The target is immunity protein 10 of a polymorphic toxin system from Pseudomonadota.

Target sequence: MMTYDLYGVECLNLVSAKAQIEALAGILFEERDSTYHGGVYYLYGDNSSEHFVLKNNIDPYDGEPVEQEFSDYPVLLYVNATGRSLELMEILKRKAGFSLLRHEVF

Starting nanobody, numbered sequentially along the chain: QVQLQESGGGLVQAGGSLRLSCKASGITFSSVNTTWYRQAPGKERELVALILPSGSTFTVDSVKGRFTISRDNVQNTVYLEMNNLKPEDTAVYYCNADPLRRRPDYWGQGTQVTVSS

Computed backbone of the complex, before any changes:
Amino acid sequence: MMTYDLYGVECLNLVSAKAQIEALAGILFEERDSTYHGGVYYLYGDNSSEHFVLKNNIDPYDGEPVEQEFSDYPVLLYVNATGRSLELMEILKRKAGFSLLRHEVF
Amino acid sequence: QVQLQESGGGLVQAGGSLRLSCKASGITFSSVNTTWYRQAPGKERELVALILPSGSTFTVDSVKGRFTISRDNVQNTVYLEMNNLKPEDTAVYYCNADPLRRRPDYWGQGTQVTVSS
């Protein structure tokens, strides 16, 4: 079973959030630039395994939030296809101030 | 203004069952993340179960299949149903409400659960 979690981030810009997640989760993001993802974003892993996407909550076409019901969160972290959802939840919620917004199991 | 009140704790023999309740005033559980935590003597507080506004739930592996979190929106109450209790489940159990949007969490006073062998 694989879990897909969405976290909202406040008080941190994208670069600061990247640094905190790398330290806490023991990963290294790769920087990408894509109009589809609102410009610069960060990727860890690939679609065949656990992968994180860290991006601004801005649709580059119209400037509206990508996650409209969570418009108060300027930065979003997608934790995809993970087997360690609980570990990440505890780390991110306690120390980094991330808010769990969505939790789906497939 | 916001108050969370836990109840339902007590002394129970191993293999027994308890249901904890967390009743809220000043917030609506259907709009916040609600978590049960527990803290055993000499240990750090740990997450046990979580329910999101959507109704999605999450339980830790150590209690999976034994504990169930649920919410009654009419009574504005969140429950923790605990079955097949073990001595290692002995702890003070705390209800936590996270209203999101950078607002501070709210905590209940805790309720003691003691599981005897």
């Amino acid at each position: 079973m694989m879990t897909y979690d969405l976290y909202g981030v406040e008080c941190l810009n994208l670069v600061s959030a990247k640094a905190q997640i790398e330290a806490l989760a023991g990963i290294l993001f790769e920087e990408r630039d894509s109009t589809y993802h609102g410009g610069v974003y960060y990727l860890y892993g690939d679609n065949s395994s656990e992968h994180f996407v860290l991006k601004n909550n801005i649709d580059p076409y119209d400037g509206e939030p990508v996650e409209q019901e969570f418009s108060d969160y300027p930065v979003l972290l997608y934790v995809n296809a993970t087997g360690r959802s609980l570990e990440l939840m505890e780390i991110l919620k306690r120390k980094a101030g991330f808010s769990l917004l969505r939790h789906e199991v497939f | 203004q916001v108050q969370l009140q836990e109840s339902g704790g007590g002394l129970v023999q191993a293999g027994g069952s308890l249901r904890l309740s967390c009743k809220a005033s000043g917030i609506t559980f259907s709009s916040v993340n609600t978590t049960w935590y527990r803290q055993a003597p000499g240990k750090e507080r740990e997450l046990v179960a979580l329910i999101l506004p959507s109704g999605s739930t999450f339980t830790v592996d150590s209690v999976k299949g034994r504990f169930t979190i649920s919410r009654d929106n009419v009574q504005n109450t969140v429950y923790l149903e605990m079955n097949n209790l073990k001595p290692e489940d002995t702890a003070v159990y705390y209800c936590n409400a996270d209203p999101l949007r950078r607002r501070p969490d709210y905590w209940g006073q805790g309720t003691q659960v003691t599981v005897s062998s």

Every structure and binding outcome below is a computed prediction, and none has been measured.

## Design 1: D98Y + R102N

When D98Y + R102N is applied to the starting nanobody, our first working design, binding should weaken greatly. In the binder's CDR3 loop, Asp98 forms a salt bridge with target Lys93, and Arg102 forms another with target Glu10. Both replacements are neutral, and the variant cannot be placed reliably on the target. Lost charge pairing is a plausible cause, although the two effects cannot be separated.

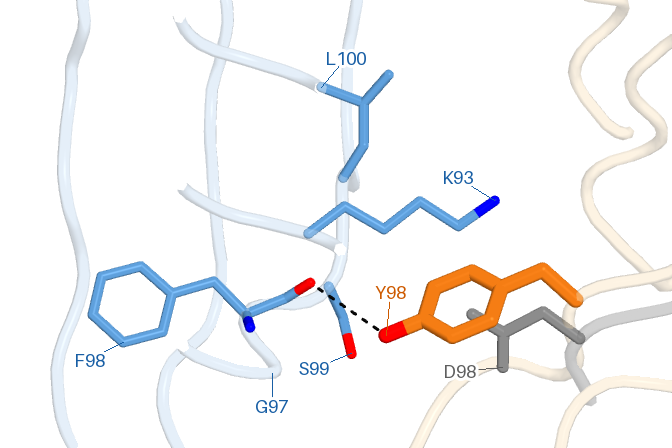
D98Y near target Lys93 and Phe98, with the old side chain gray, the new one orange and target residues blue. Only one of the repeated predictions is pictured each time, with dashes for its possible hydrogen bonds; the discussion ignores those that don't recur across predictions.

## Design 2: L100D + D105T

Put simply, L100D + D105T is predicted to make the binder stick far less tightly. Binder Leu100 only grazes target Tyr73 and the strand from Ser99 to Leu101, while binder Asp105 lies just within reach of target Lys93. Such light contacts do not explain so large a loss, and the variant yields no dependable complex to inspect.

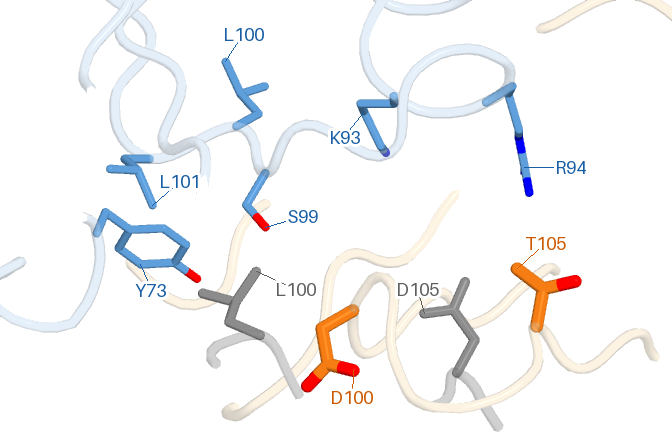
L100D + D105T near target Tyr73, Lys93 and Ser99 to Leu101.

## Design 3: N33I + T57R + F58E

In the N33I + T57R + F58E variant, predicted recognition of the target is poorer than in the working design. Binder Asn33, in CDR1, hydrogen bonds to the backbone of target Leu100, which an isoleucine side chain cannot do. In CDR2, Thr57 brushes target His103, and Phe58 rests against target Leu86, Met89 and His103. The new arrangement is uncertain, so the missing hydrogen bond is only one possible cause.

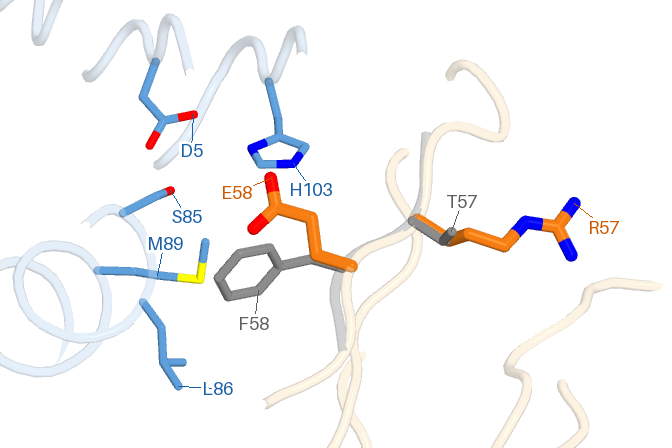
T57R + F58E overlaid on the earlier pose, near target Leu86, Met89 and His103.

## Design 4: N33Y + L52W + L100F

The N33Y + L52W + L100F variant's modelled binding falls far short of the working design's. All three mutations put larger, aromatic side chains along one target strand, where binder Leu52 already fits against target Leu100, Arg102 and His103, and binder Asn33 bonds to the backbone. Crowding is a reasonable inference, but no trustworthy structure emerges to confirm it.

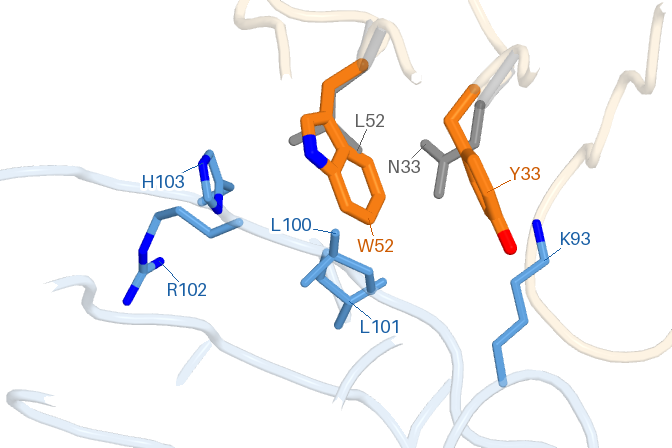
N33Y + L52W overlaid on the earlier pose, near target Lys93 and Leu100 to His103.

## Design 5: L100W + R101M

The L100W + R101M variant is expected to engage the target much less strongly than the working design. Binder Arg101 forms a salt bridge with target Asp72, lies against Asp72 and Tyr73, and makes hydrogen bonds with Glu69 and Tyr73. Methionine cannot reproduce the polar side-chain contacts, and tryptophan adds bulk next door. Either may contribute, as the variant's position is unresolved.

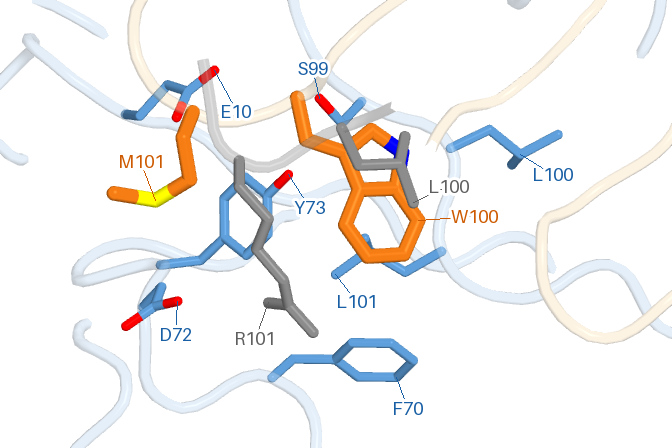
L100W + R101M near target Glu10, Asp72, Tyr73 and Ser99.

## Design 6: L52R + F58H

The binder bearing L52R + F58H is predicted to hold the target far less tightly than the working design does. Binder Leu52 and Phe58 together cover a largely nonpolar patch that includes target Leu86, Met89 and Leu100. Both replacements are more polar, and the arginine would bring a positive charge near target Arg102. Without a credible complex, repulsion remains a conjecture.

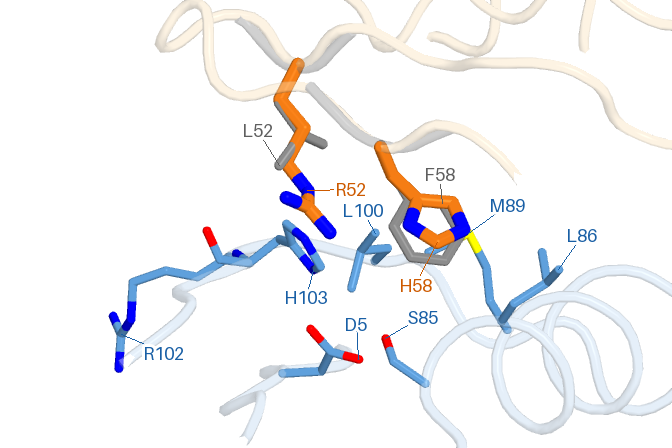
L52R + F58H overlaid on the earlier pose, near target Leu86, Met89, Arg102 and His103.

## Design 7: T57L + D98A + R102H

When T57L + D98A + R102H is applied, contact with the target should weaken. Binder Thr57 is peripheral, but Asp98 and Arg102 pair with target Lys93 and Glu10. Alanine has no charge and histidine is mostly neutral, so both salt bridges are probably lost, as in design 1. The binding geometry is unclear, and no single mutation can be blamed.

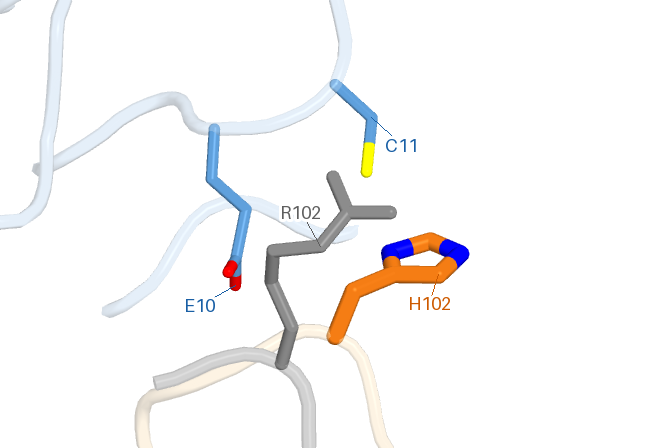
R102H beside target Glu10 and Cys11.

## Design 8: R102Y

R102Y alone is predicted to make the binder stick less tightly. Binder Arg102 lies along target Glu10 and Cys11, holding Glu10 through a salt bridge and a backbone hydrogen bond. With tyrosine, the binder finds no well-defined placement. This isolated mutation suggests that the working design, as it stands, depends on that attachment to Glu10.

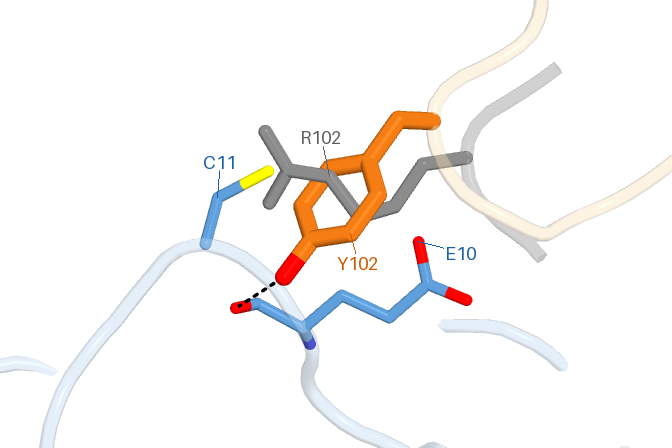
R102Y beside target Glu10 and Cys11.

## Design 9: T35L

In the T35L variant, computed recognition is about equal to that of the working design. Binder Thr35, in CDR1, scarcely reaches target Lys93, whereas the longer leucine presses against it. However, the salt bridge from binder Asp98 to that lysine disappears, as do the contact of binder Phe58 with target Met89 and the backbone hydrogen bond between binder Arg101 and target Tyr73. Gain and losses appear to cancel, and the mutation is not kept.

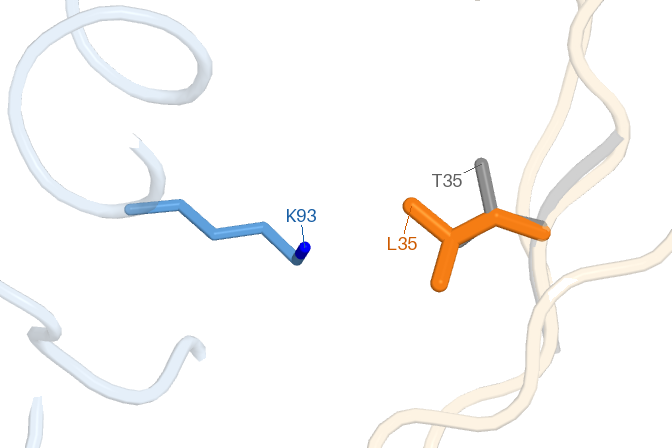
T35L beside target Lys93.

## Design 10: L100S

The L100S variant's predicted binding roughly parallels the working design's. Like leucine, serine only skims the target, here at Glu10, Tyr73 and Ser99. Binder Arg101 trades contacts with target Tyr73 for packing against Glu10, which binder Arg102 gives up. The leucine's nonpolar bulk therefore seems to contribute little. The starting nanobody remains the working design.

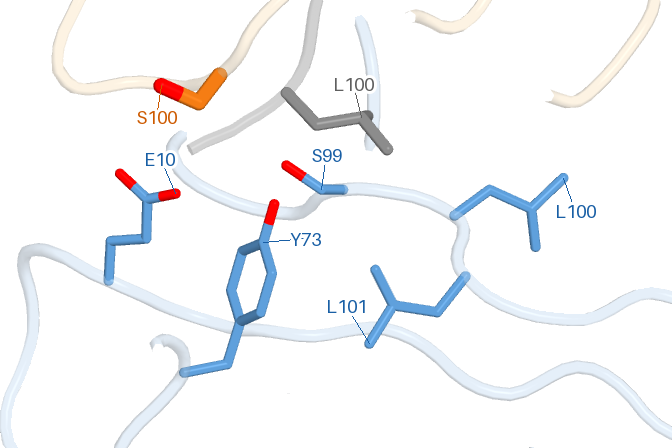
L100S near target Glu10, Tyr73 and Ser99.

## Design 11: L50Y + D98W

The L50Y + D98W variant is expected to engage the target far less strongly than the working design. Binder Leu50 makes a hydrophobic contact with target Met89, and binder Asp98 pairs with Lys93 in the same helical region of the target. Large rings may fit poorly here, and tryptophan also removes a charge, but the modelled complex is too uncertain to distinguish these causes.

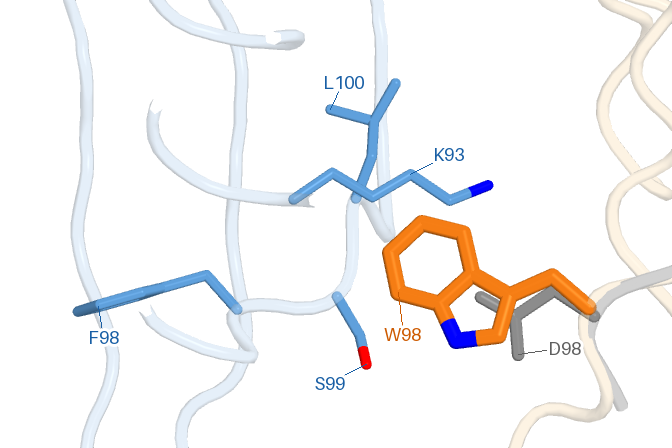
D98W overlaid on the earlier pose, near target Lys93 and Phe98 to Leu100.

## Design 12: R101H

The binder bearing R101H is predicted to engage the target far more tightly than the working design does. Arginine's salt bridge with target Asp72 and hydrogen bond to Glu69 are lost. Histidine instead hydrogen bonds to target Glu10 and Tyr73, nestles against both and Asp72, and makes backbone hydrogen bonds with Glu10 and Ser99. Binder Arg102 gains a bond to the backbone of target Ala96, while binder Phe58 and Val60 lose contact with target Met89 and Leu86, respectively.

A compact ring that can both donate and accept hydrogen bonds seems to suit this polar site better than a long, charged chain. The R101H variant becomes the working design.

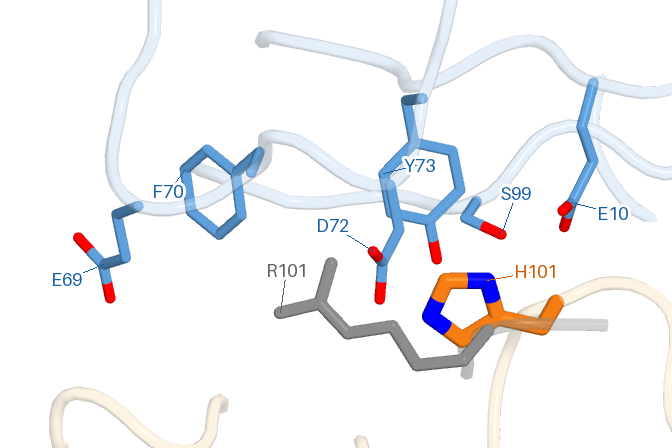
R101H among target Glu10, Asp72, Tyr73 and Ser99.

## Design 13: F58L + H101K

When F58L + H101K is applied to this new working design, binding should weaken. Binder Leu58 preserves the contacts with target Leu86 and His103, and the framework contacts nearby shift. Binder Lys101, however, loses histidine's hydrogen bonds and makes only glancing contact with target Asp72 and Tyr73. That loss is the likelier cause, although it is not tested alone.

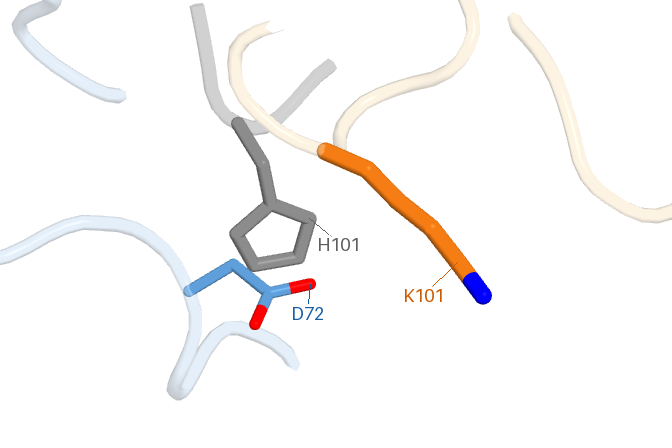
H101K near target Asp72, with the old binder overlaid on the new pose.

## Design 14: L100M + H101N

Put simply, L100M + H101N is expected to make the binder stick much less tightly. In the working design, binder Leu100 leans on target Ser99, and binder His101 links target Glu10 and Tyr73. Asparagine can form hydrogen bonds but lacks histidine's reach and ring surface. That may matter, though the variant has no reliable placement and methionine could share the blame.

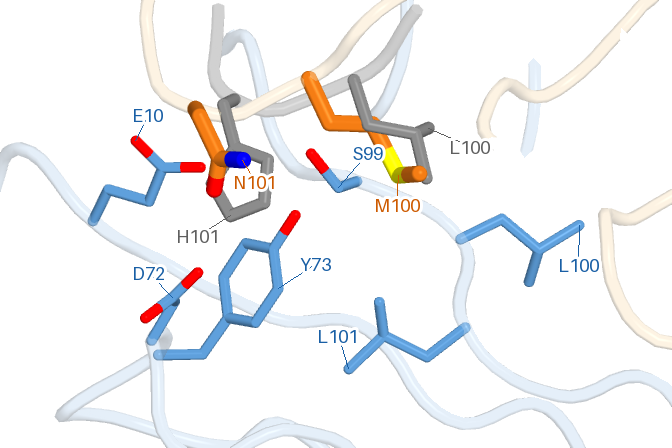
L100M + H101N near target Glu10, Tyr73 and Ser99.

## Design 15: S56H + R102W + D105E

In the S56H + R102W + D105E variant, predicted recognition is far poorer than in the working design. Binder Ser56 sits at the edge of target His103, binder Arg102 contacts target Glu10, Cys11, Ala96 and Gly97, and binder Asp105 now forms a salt bridge with target Lys93. Glutamate keeps the charge but lengthens the side chain, and both new rings add bulk. Poor fit is possible, but no convincing complex shows where.

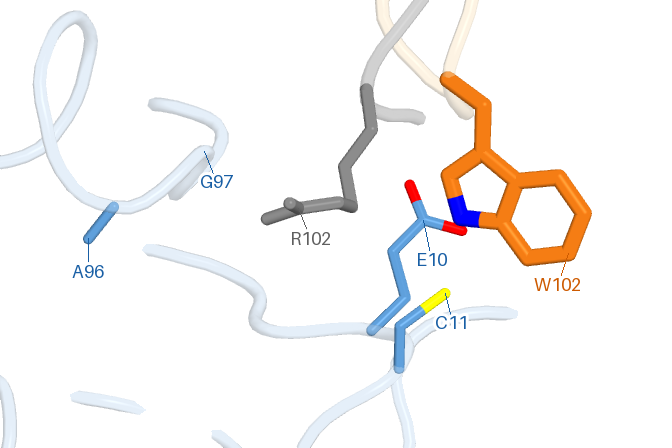
R102W near target Glu10, Cys11, Ala96 and Gly97.

## Design 16: F58D + L100R + R102Y

The F58D + L100R + R102Y variant far outperforms the working design in predicted binding. Binder Asp58 gives up phenylalanine's contact with target Leu86 but hydrogen bonds to His103. Binder Arg100 extends along target Ser99 and Leu101 and bonds to the backbone of target Leu100, which leucine's side chain could not do. Binder Tyr102 retains contact with target Cys11 and Gly97 but not Glu10 or Ala96. Elsewhere, framework Tyr37 and Leu47 meet target Glu90, and binder Ser56 bonds to the backbone of target His103.

R102Y was unfavorable in design 8 and may be tolerated here because binder His101 now holds target Glu10, or because its companions outweigh its cost. Credit cannot be divided, and all three mutations join R101H in the working design.

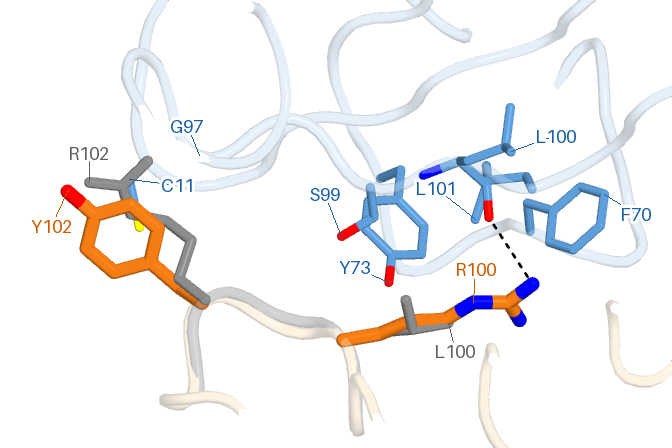
L100R + R102Y near target Cys11, Gly97 and Ser99 to Leu101.

## Design 17: L50G + D105F

The L50G + D105F variant is computed to engage the target much less strongly than the working design. Glycine removes the binder side chain that meets target Met89, and phenylalanine removes a charge paired with target Lys93. The binder no longer settles into a clear position, plausibly because both holds on the target helix are gone.

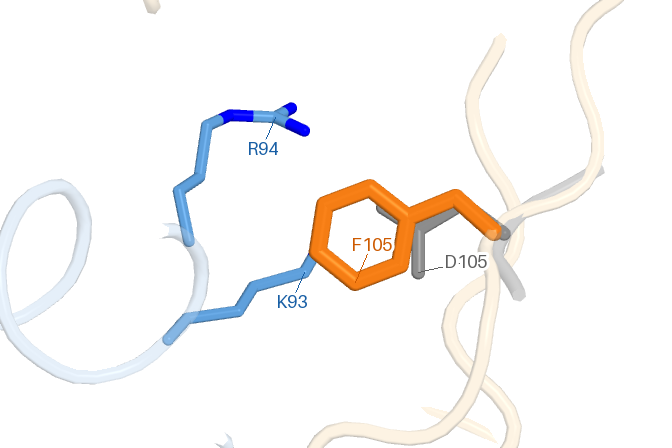
D105F overlaid on the earlier pose, near target Lys93 and Arg94.

## Design 18: R100H + Y102N

The binder bearing R100H + Y102N is predicted to engage the target more tightly than the working design does. Binder His100 no longer lies against target Leu101, but keeps the bond to the backbone of target Leu100 and adds one to Ser99. Binder Asn102 trades tyrosine's packing for faint contact with target Glu10 and Cys11, while binder His101 regains a backbone hydrogen bond with Glu10. The added bonds may outweigh the lost packing, and both mutations are kept.

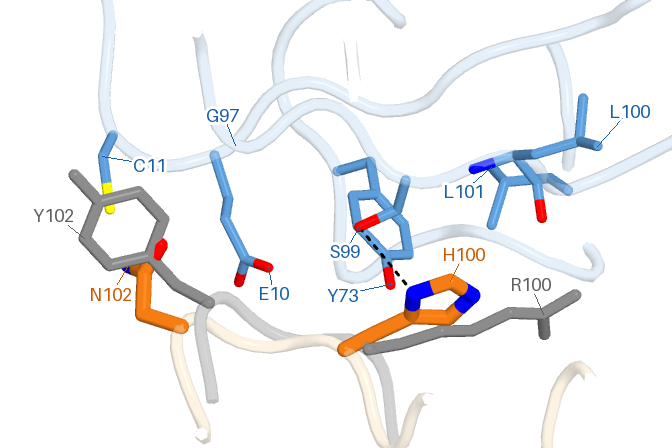
R100H + Y102N near target Glu10, Cys11, Ser99 and Leu100.

## The resulting binder

Design 18 is the best overall. It carries F58D + L100H + R101H + R102N relative to the start, has a confidently modelled interface, and is predicted to bind far better.

Final sequence: QVQLQESGGGLVQAGGSLRLSCKASGITFSSVNTTWYRQAPGKERELVALILPSGSTDTVDSVKGRFTISRDNVQNTVYLEMNNLKPEDTAVYYCNADPHHNRPDYWGQGTQVTVSS

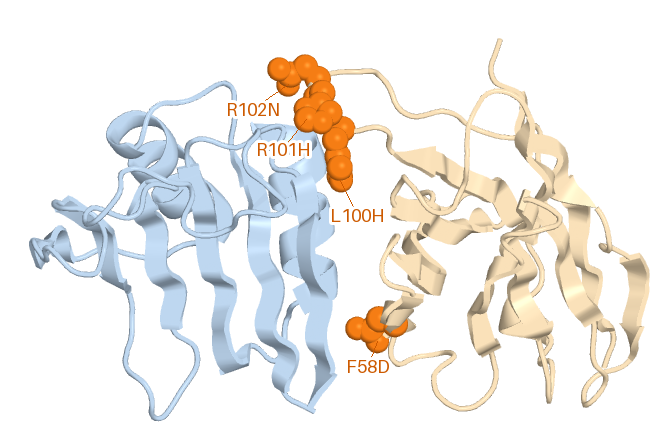
The final complex, with the target pale blue, the binder pale orange and the side chains changed from the start as orange spheres.

The predictions favor a binder that hydrogen bonds to the target strand from Ser99 to His103 and to the neighboring loops. The clearest preference is for histidine at binder position 101, bridging target Glu10 and Tyr73. Arginine does less well there, as do combinations containing lysine, asparagine or methionine. Hydrogen-bonding side chains also appear favored at binder positions 100 (histidine or arginine) and 58 (aspartate), though only combined mutations support this. Binder Asn33 and Ser56 add bonds to the strand's backbone.

The favored interface also keeps leucines at binder positions 47, 50 and 52 against target Met89 and Leu100, binder Tyr37 against target Glu90, and binder Asn96, Asp98 and Asp105 around target Lys93. Combinations that put large aromatic residues at binder positions 33, 50, 52, 98, 100 or 105 fare poorly and are best avoided. Binder position 102 depends on context: the predictions favor keeping its arginine until other contacts, probably including that of His101 with target Glu10, secure the loop.